Researcher: The surface our binder covers is mostly helical, with a loop and some strand alongside, and it mixes hydrophobic and charged side chains. It belongs to an HTH arsR-type domain-containing protein from Eubacteriales.

The target sequence is: MLEAETTDSLSKLFKVLGDPTRIKILWALNVHDLCVLDICEVLGMTKSAVSHQLGTLKEAKLVKARREGKEVYYSLDDEHVKEIFETGIVHVSHRCKADF

The starting minibinder, 92 residues long, is: SEEARRAGREYDEAARRYREGKISAEEFLERALEAVERFPSLRPIAEMGRAVYRISVERLSRKGYSPSKARAIARAKLLKSLKMLLDILSSQ

Modelled complex:
Amino acid sequence: MLEAETTDSLSKLFKVLGDPTRIKILWALNVHDLCVLDICEVLGMTKSAVSHQLGTLKEAKLVKARREGKEVYYSLDDEHVKEIFETGIVHVSHRCKADF
Amino acid sequence: SEEARRAGREYDEAARRYREGKISAEEFLERALEAVERFPSLRPIAEMGRAVYRISVERLSRKGYSPSKARAIARAKLLKSLKMLLDILSSQ
Repeated sequence: MLEAETTDSLSKLFKVLGDPTRIKILWALNVHDLCVLDICEVLGMTKSAVSHQLGTLKEAKLVKARREGKEVYYSLDDEHVKEIFETGIVHVSHRCKADF
Repeated sequence: SEEARRAGREYDEAARRYREGKISAEEFLERALEAVERFPSLRPIAEMGRAVYRISVERLSRKGYSPSKARAIARAKLLKSLKMLLDILSSQ
């Protein structure tokens, strides 16, 4: 039997993963750690839009940030996030195809 | 989806030829990306893949990896990510 706290956390996680833009960011980060400008280039998005999405992902503990010199780089938070992300891609990809 | 199943079969054929020594790792990657990008519904995945591959190679080179090592690392990661996605989409 799942406790209410665990159920709430799972619900919030799936809400975050249910966004096609955040899934694209996570997919790119699954290949390599990237800074905001890198993600802008990969996805064709504005810096403010990417920064907003990374904030949401970081708050959900799906990505982590580190500073290297003048740049802040993002990566997937841990290996469990990679596994969850892979499952979430299947779910969101069905909806993204319908939205093309 | 049917497009994903077709792209997955092309990916698997390229992977097999690579394992058999019939094509290079670079040719395998190019065939995998071409298999994905020929289908309109999958083309954004190939475009993103090419972009993130280029960035990954540049970043690894700045960290001191040789050009060939940087390409090998980035290639392996992209191929694994593409296969995973194609398998998932093919089950639809």

How do they meet?

Modeller: Mainly through the binder's third and fourth helices. All the structures and outcomes we discuss are computed predictions, not measurements. Each round changes the running best, initially the starting design, and is judged against it.

Researcher: What does Ile55Leu, in the binder's third helix, do?

Modeller: Predicted binding is weaker, so isoleucine stays. Either side chain rests against the target's Asp38, and the binder's Leu78 even gains a contact with target Val31. The contacts don't explain the loss, though the position of the side chain's branch may matter.

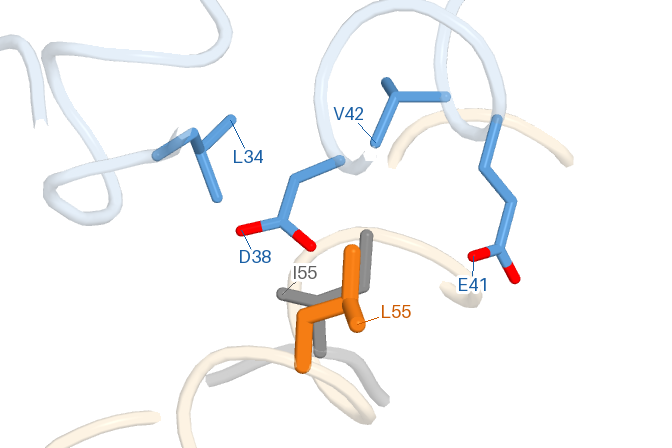
Ile55Leu near target Leu34, Asp38, Glu41 and Val42, with the old side chain gray, the new one orange and target residues blue. Here and below, any dashes link polar atoms that lie close in one sampled model; the description keeps to bonds found in a majority of the models.

Researcher: And Arg59Gly in the third helix, with Gln92Trp at the binder's tip?

Modeller: Predicted binding is about the same, and neither change is kept. Glycine gives up arginine's salt bridge to target Asp38 and its packing against His32 and Tyr73. Tryptophan trades a hydrogen bond to target His94 for contact with Thr87 and Val90. The binder also shifts, making and breaking contacts elsewhere, so gains may offset losses.

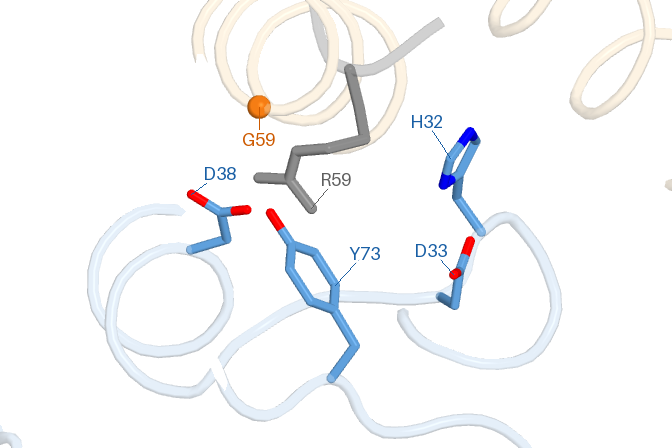
Arg59Gly beside target His32, Asp33, Asp38 and Tyr73.

Researcher: How does Ile55Pro fare?

Modeller: It is predicted to destabilize the complex severely. Where isoleucine lay against target Asp38, the variant has no reliable placement at all. Proline lacks the backbone amide hydrogen that a helix uses, so it probably distorts the third helix.

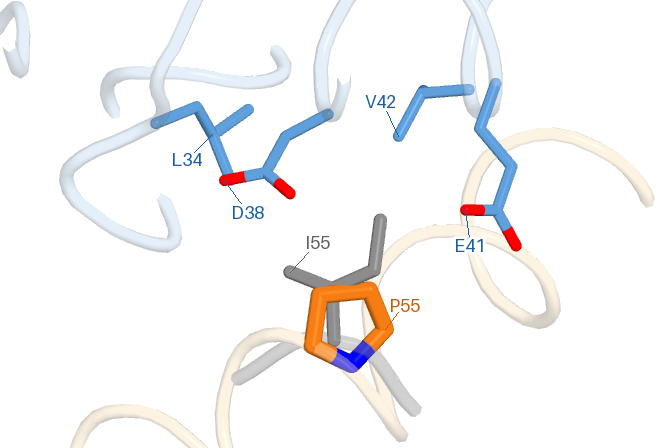
Ile55Pro laid onto the earlier design's pose, near target Leu34, Asp38, Glu41 and Val42.

Researcher: The next round pairs Ala51Tyr with Ser56Asn, both in that helix.

Modeller: The modelled interface deteriorates sharply. In the running best, Ala51 sits against target Val42 and Ser56 hydrogen-bonds to target His32, while the variant's position is uncertain. Larger side chains may crowd these close approaches, but neither change can be blamed separately.

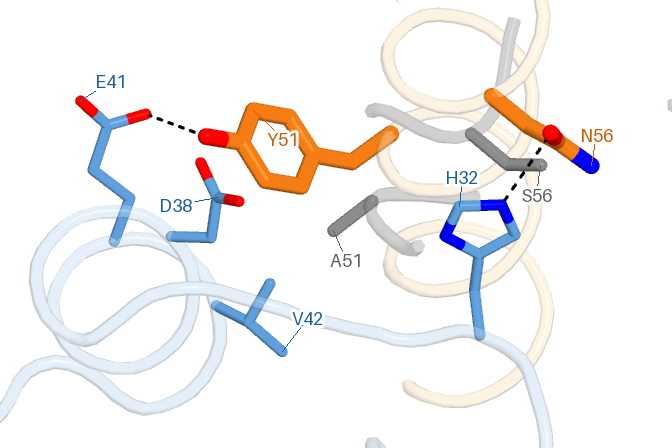
Ala51Tyr and Ser56Asn with target His32, Asp38, Glu41 and Val42.

Researcher: What about Lys77Gly, in the fourth helix?

Modeller: That is computed to be unfavorable. Lysine leans on target Val31, and with glycine no dependable binding arrangement emerges. Removing the side chain takes away that packing and may also loosen the helix.

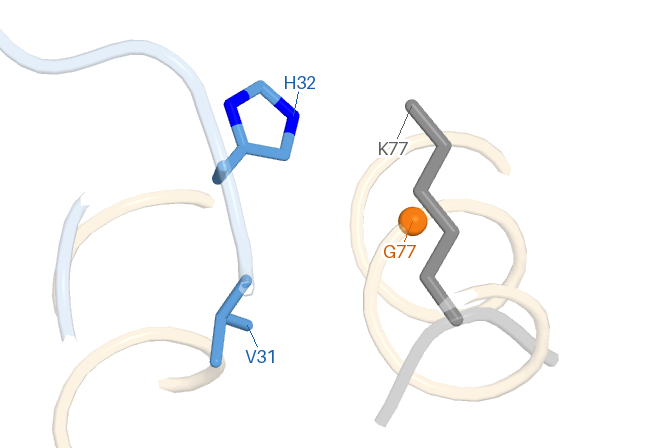
Lys77Gly next to target Val31 and His32.

Researcher: Further along that helix, what comes of Ile88Gln?

Modeller: Predicted binding is essentially unchanged, so the running best stands. Glutamine touches target Val90 as isoleucine does, which suggests this position doesn't strictly need a hydrophobic residue.

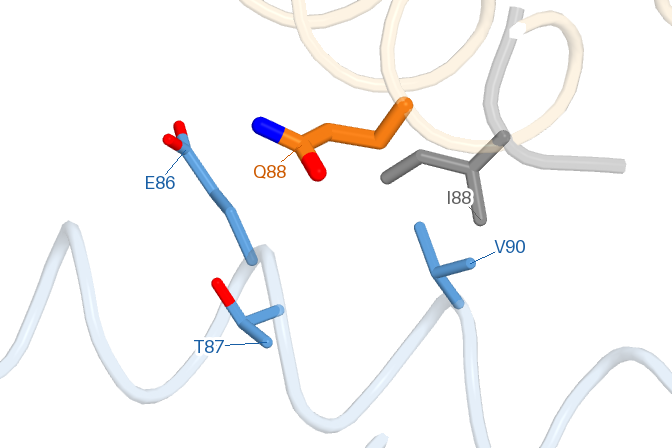
Ile88Gln with target Glu86, Thr87 and Val90.

Researcher: And Ile88Val together with Gln92Val?

Modeller: The modelled interface neither improves nor deteriorates appreciably, and the pair is dropped. Binder position 88 moves from target Val90 to Ile89, while position 92 exchanges its hydrogen bond to target His94 for packing against Ser93. This end of the binder seems tolerant.

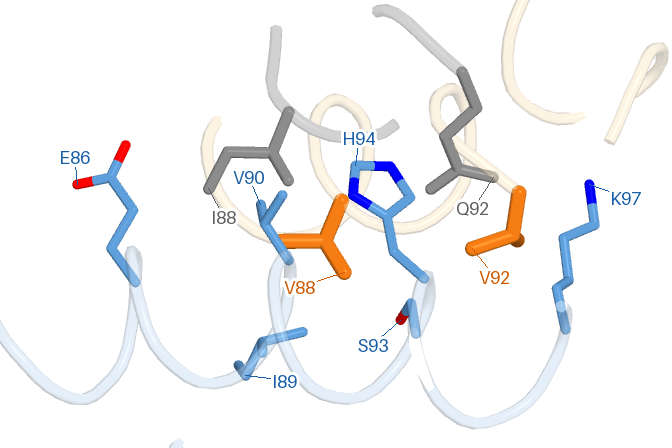
Ile88Val and Gln92Val near target Ile89, Val90, Ser93 and His94.

Researcher: What happens with Lys77Val?

Modeller: It is predicted to impair binding. Valine still meets target Val31, but the binder's Val52 loses touch with target Leu34. Reaching Val31 is apparently not enough. Like glycine, valine is shorter than lysine, uncharged and less suited to a helix, and any of these could matter.

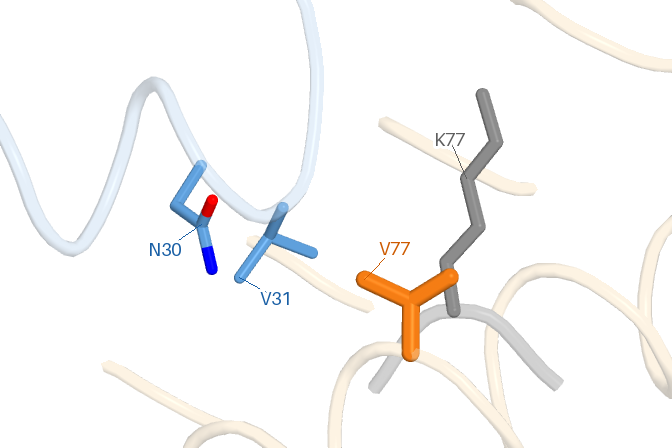
Lys77Val beside target Asn30 and Val31.

Researcher: Then comes Met48Asp in the third helix, with Leu78Asn in the fourth.

Modeller: Predicted binding is far weaker. Met48 normally lies against the target's Lys24, Trp27 and Val42, and the binder's Leu78 meets the same tryptophan. The variant cannot be placed with confidence. Short polar groups probably cover that largely nonpolar patch poorly, although this round can't apportion the loss.

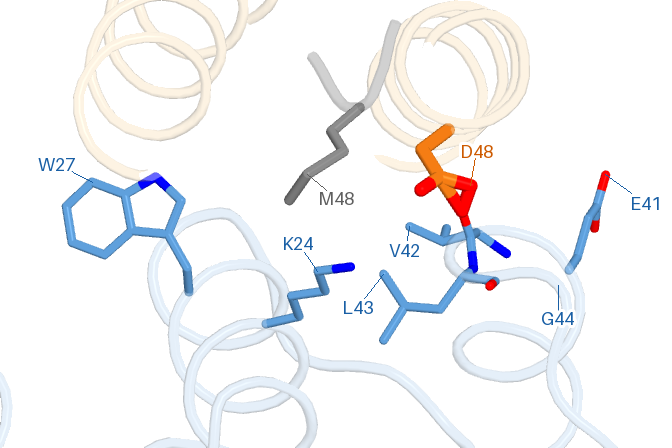
Met48Asp among target Lys24, Trp27, Val42 and Leu43.

Researcher: What does Met48Arg do alone?

Modeller: It is computed to be highly unfavorable. Methionine's packing gives way to an ill-defined complex. Arginine is also long and flexible, so the likely trouble is its charged tip, costly to bury and close to the target's positive Lys24.

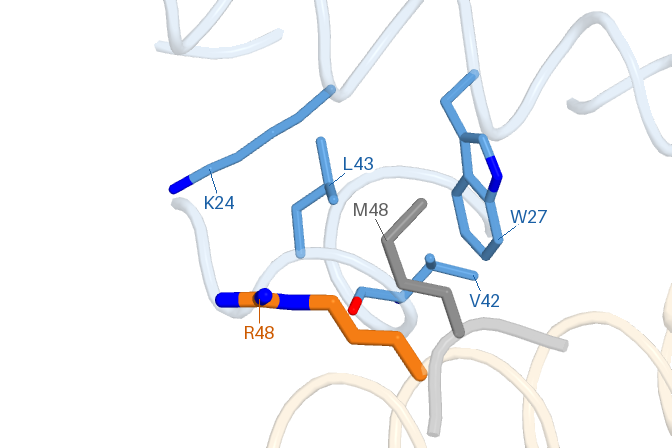
Met48Arg with target Lys24, Trp27, Val42 and Leu43.

Researcher: How about Ser81Ala, in the fourth helix?

Modeller: Predicted binding is stronger, and this becomes the running best. Serine packs against target Trp27 and hydrogen-bonds to it. Alanine keeps the packing and makes a hydrogen bond through its backbone. The hydroxyl therefore seems dispensable, and a methyl group may better suit both the aromatic ring and the binder's helix.

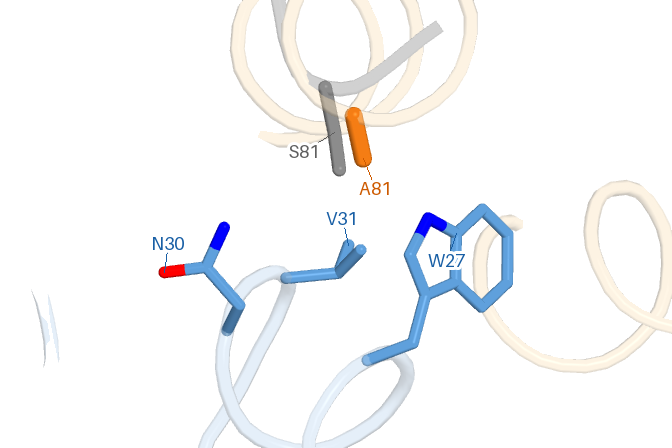
Ser81Ala near target Trp27, Asn30 and Val31.

Researcher: With Ala81 in place, what does Met48Arg do?

Modeller: Again it is predicted to impair binding severely. In this running best, methionine reaches target Phe100 as well as Lys24, Trp27 and Val42, whereas arginine yields no trustworthy arrangement. The site still appears to resist a charge.

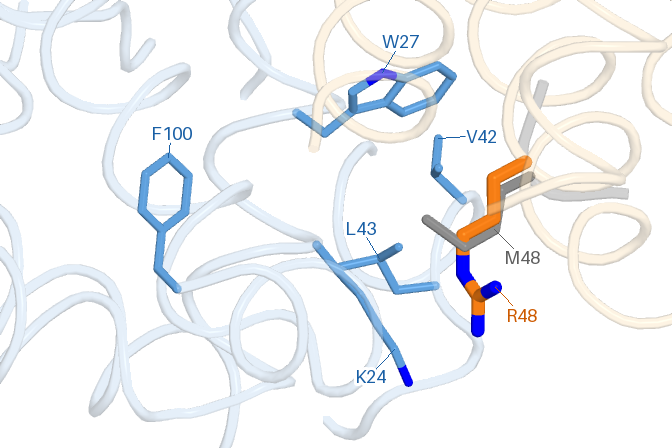
Met48Arg among target Lys24, Trp27, Val42 and Phe100.

Researcher: And Met48Trp?

Modeller: The modelled interface deteriorates drastically. No clear docking position remains to compare with methionine's fit against target Trp27 and its neighbors. Hydrophobicity alone seems insufficient, since a broad, rigid ring may not fit where a slender chain can bend.

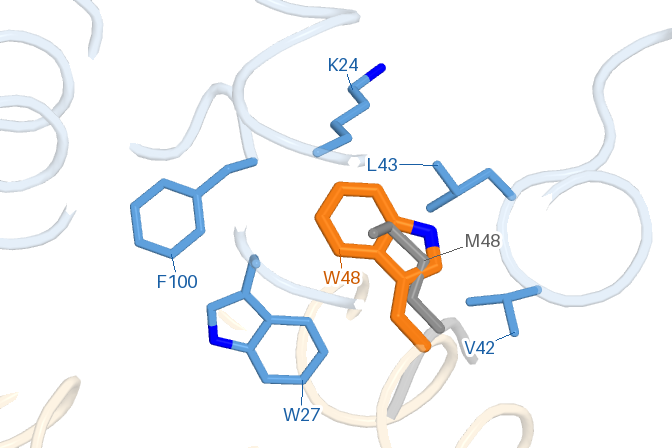
Met48Trp beside target Lys24, Trp27, Val42 and Phe100.

Researcher: What is the result for Ile55Met?

Modeller: Much weaker predicted binding. Isoleucine here contacts target Asp38 and Glu41, but with methionine the binder's placement is unresolved. Taken with leucine and proline, this suggests that isoleucine's compact shape, branched near the backbone, is important.

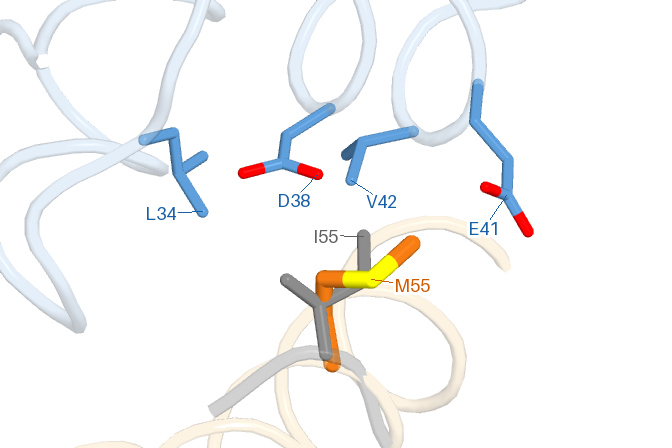
Ile55Met with target Leu34, Asp38, Glu41 and Val42.

Researcher: How does Lys77Arg fare?

Modeller: It is predicted to stabilize the complex, and joins Ser81Ala in the running best. Arginine preserves the packing against target Val31 and adds a hydrogen bond to His32 in the adjoining loop. A long stem with a hydrogen-bonding tip plausibly serves both purposes, and glycine and valine offer neither feature.

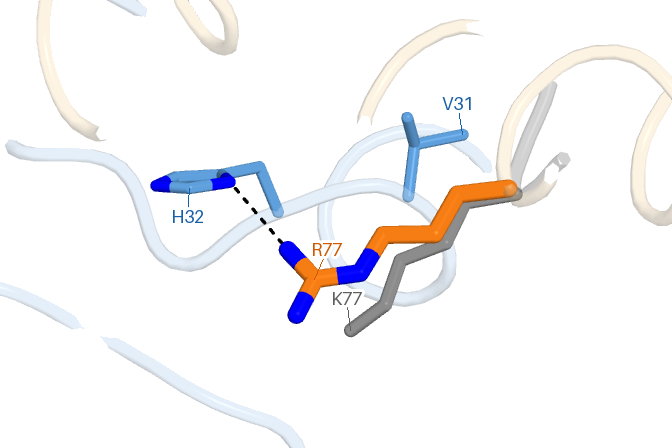
Lys77Arg next to target Val31 and His32.

Researcher: What does Ile55Leu do on this background?

Modeller: It is computed to be strongly unfavorable, a larger setback than before. Leucine retains the contact with target Asp38 and adds Leu34, so lost packing at this position is no explanation. An extra contact need not mean a better fit.

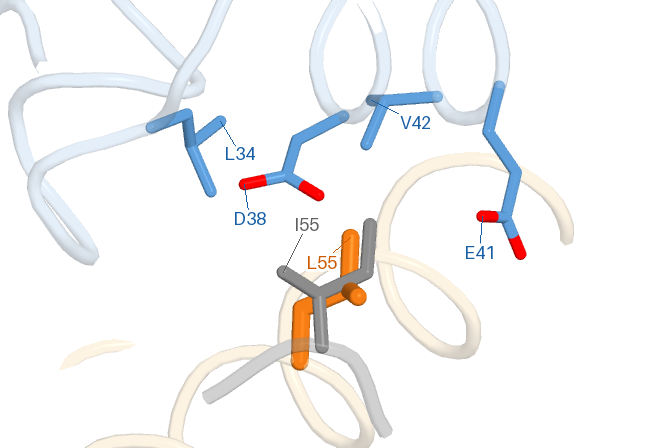
Ile55Leu near target Leu34, Asp38, Glu41 and Val42.

Researcher: And Leu78Arg?

Modeller: That is predicted to destabilize the complex greatly, so leucine stays. It rests on target Trp27, and the arginine variant finds no convincing way to sit. As with the pair that included asparagine here, a polar group on this nonpolar patch is a plausible cause.

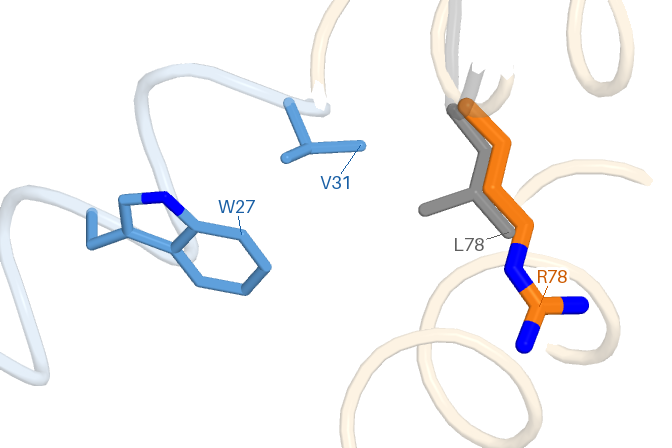
Leu78Arg beside target Trp27 and Val31.

Researcher: What about Glu47Arg with Arg59Lys, both in the third helix?

Modeller: The modelled interface improves, and both are carried forward. Binder position 47 has no consistent contact with the target before or after. Lysine at 59 reproduces arginine's interactions with the target: packing against His32 and Tyr73, a salt bridge to Asp38 and a hydrogen bond to Tyr73. The contacts leave the gain unexplained, and neither change can take the credit alone.

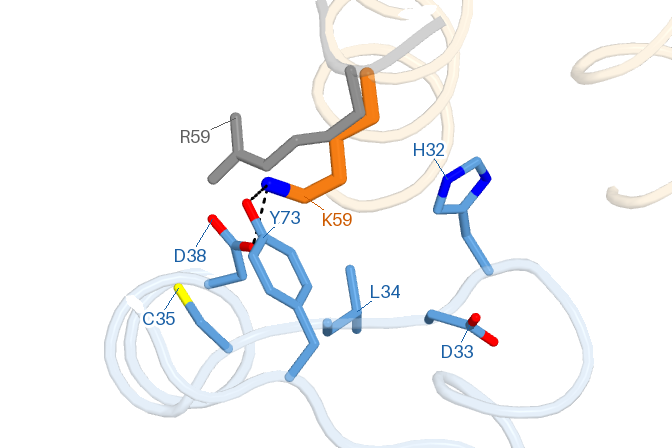
Arg59Lys with target His32, Asp38 and Tyr73.

Researcher: Which design is best overall?

Modeller: The one carrying Glu47Arg, Arg59Lys, Lys77Arg and Ser81Ala. Its predicted binding is far stronger than the starting design's, and its interface is modelled with confidence.

Its sequence is: SEEARRAGREYDEAARRYREGKISAEEFLERALEAVERFPSLRPIARMGRAVYRISVEKLSRKGYSPSKARAIARARLLKALKMLLDILSSQ

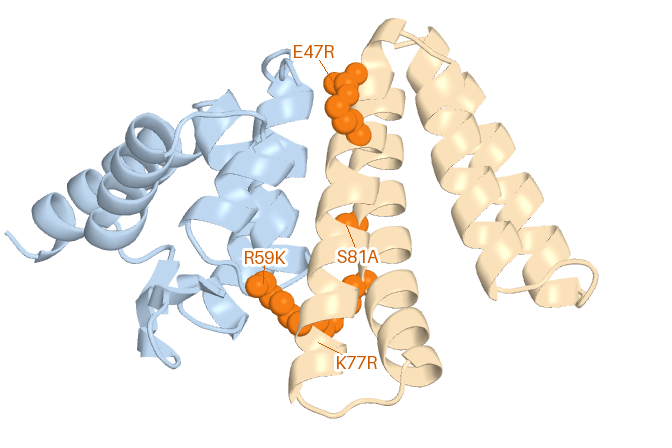
The whole final complex, with the target pale blue, the binder pale orange and the side chains that differ from the start as orange spheres.

Researcher: So what does this target want from a binder?

Modeller: The predictions favor a snug, nonpolar cover for the target's Trp27, supplied by binder Met48, Leu78, Ala81, Leu82 and Leu85. Of the residues tried, flexible methionine does best at 48, leucine at 78 and small alanine at 81.

Around that patch, they favor isoleucine at binder position 55, against target Asp38, and arginine at 77, reaching target Val31 and His32. The best design also pairs binder Arg54 with target Glu41 and binder Lys59 with target Asp38, though position 54 is untested and losing the salt bridge at 59 is tolerated in one paired change. Binder positions 88 and 92 appear more permissive.

The predictions argue against charge at binder positions 48 and 78, a bulky ring at 48, short side chains at 77, enlarging Ala51 and Ser56 together, and replacing Ile55 with proline or even with residues as similar as leucine and methionine.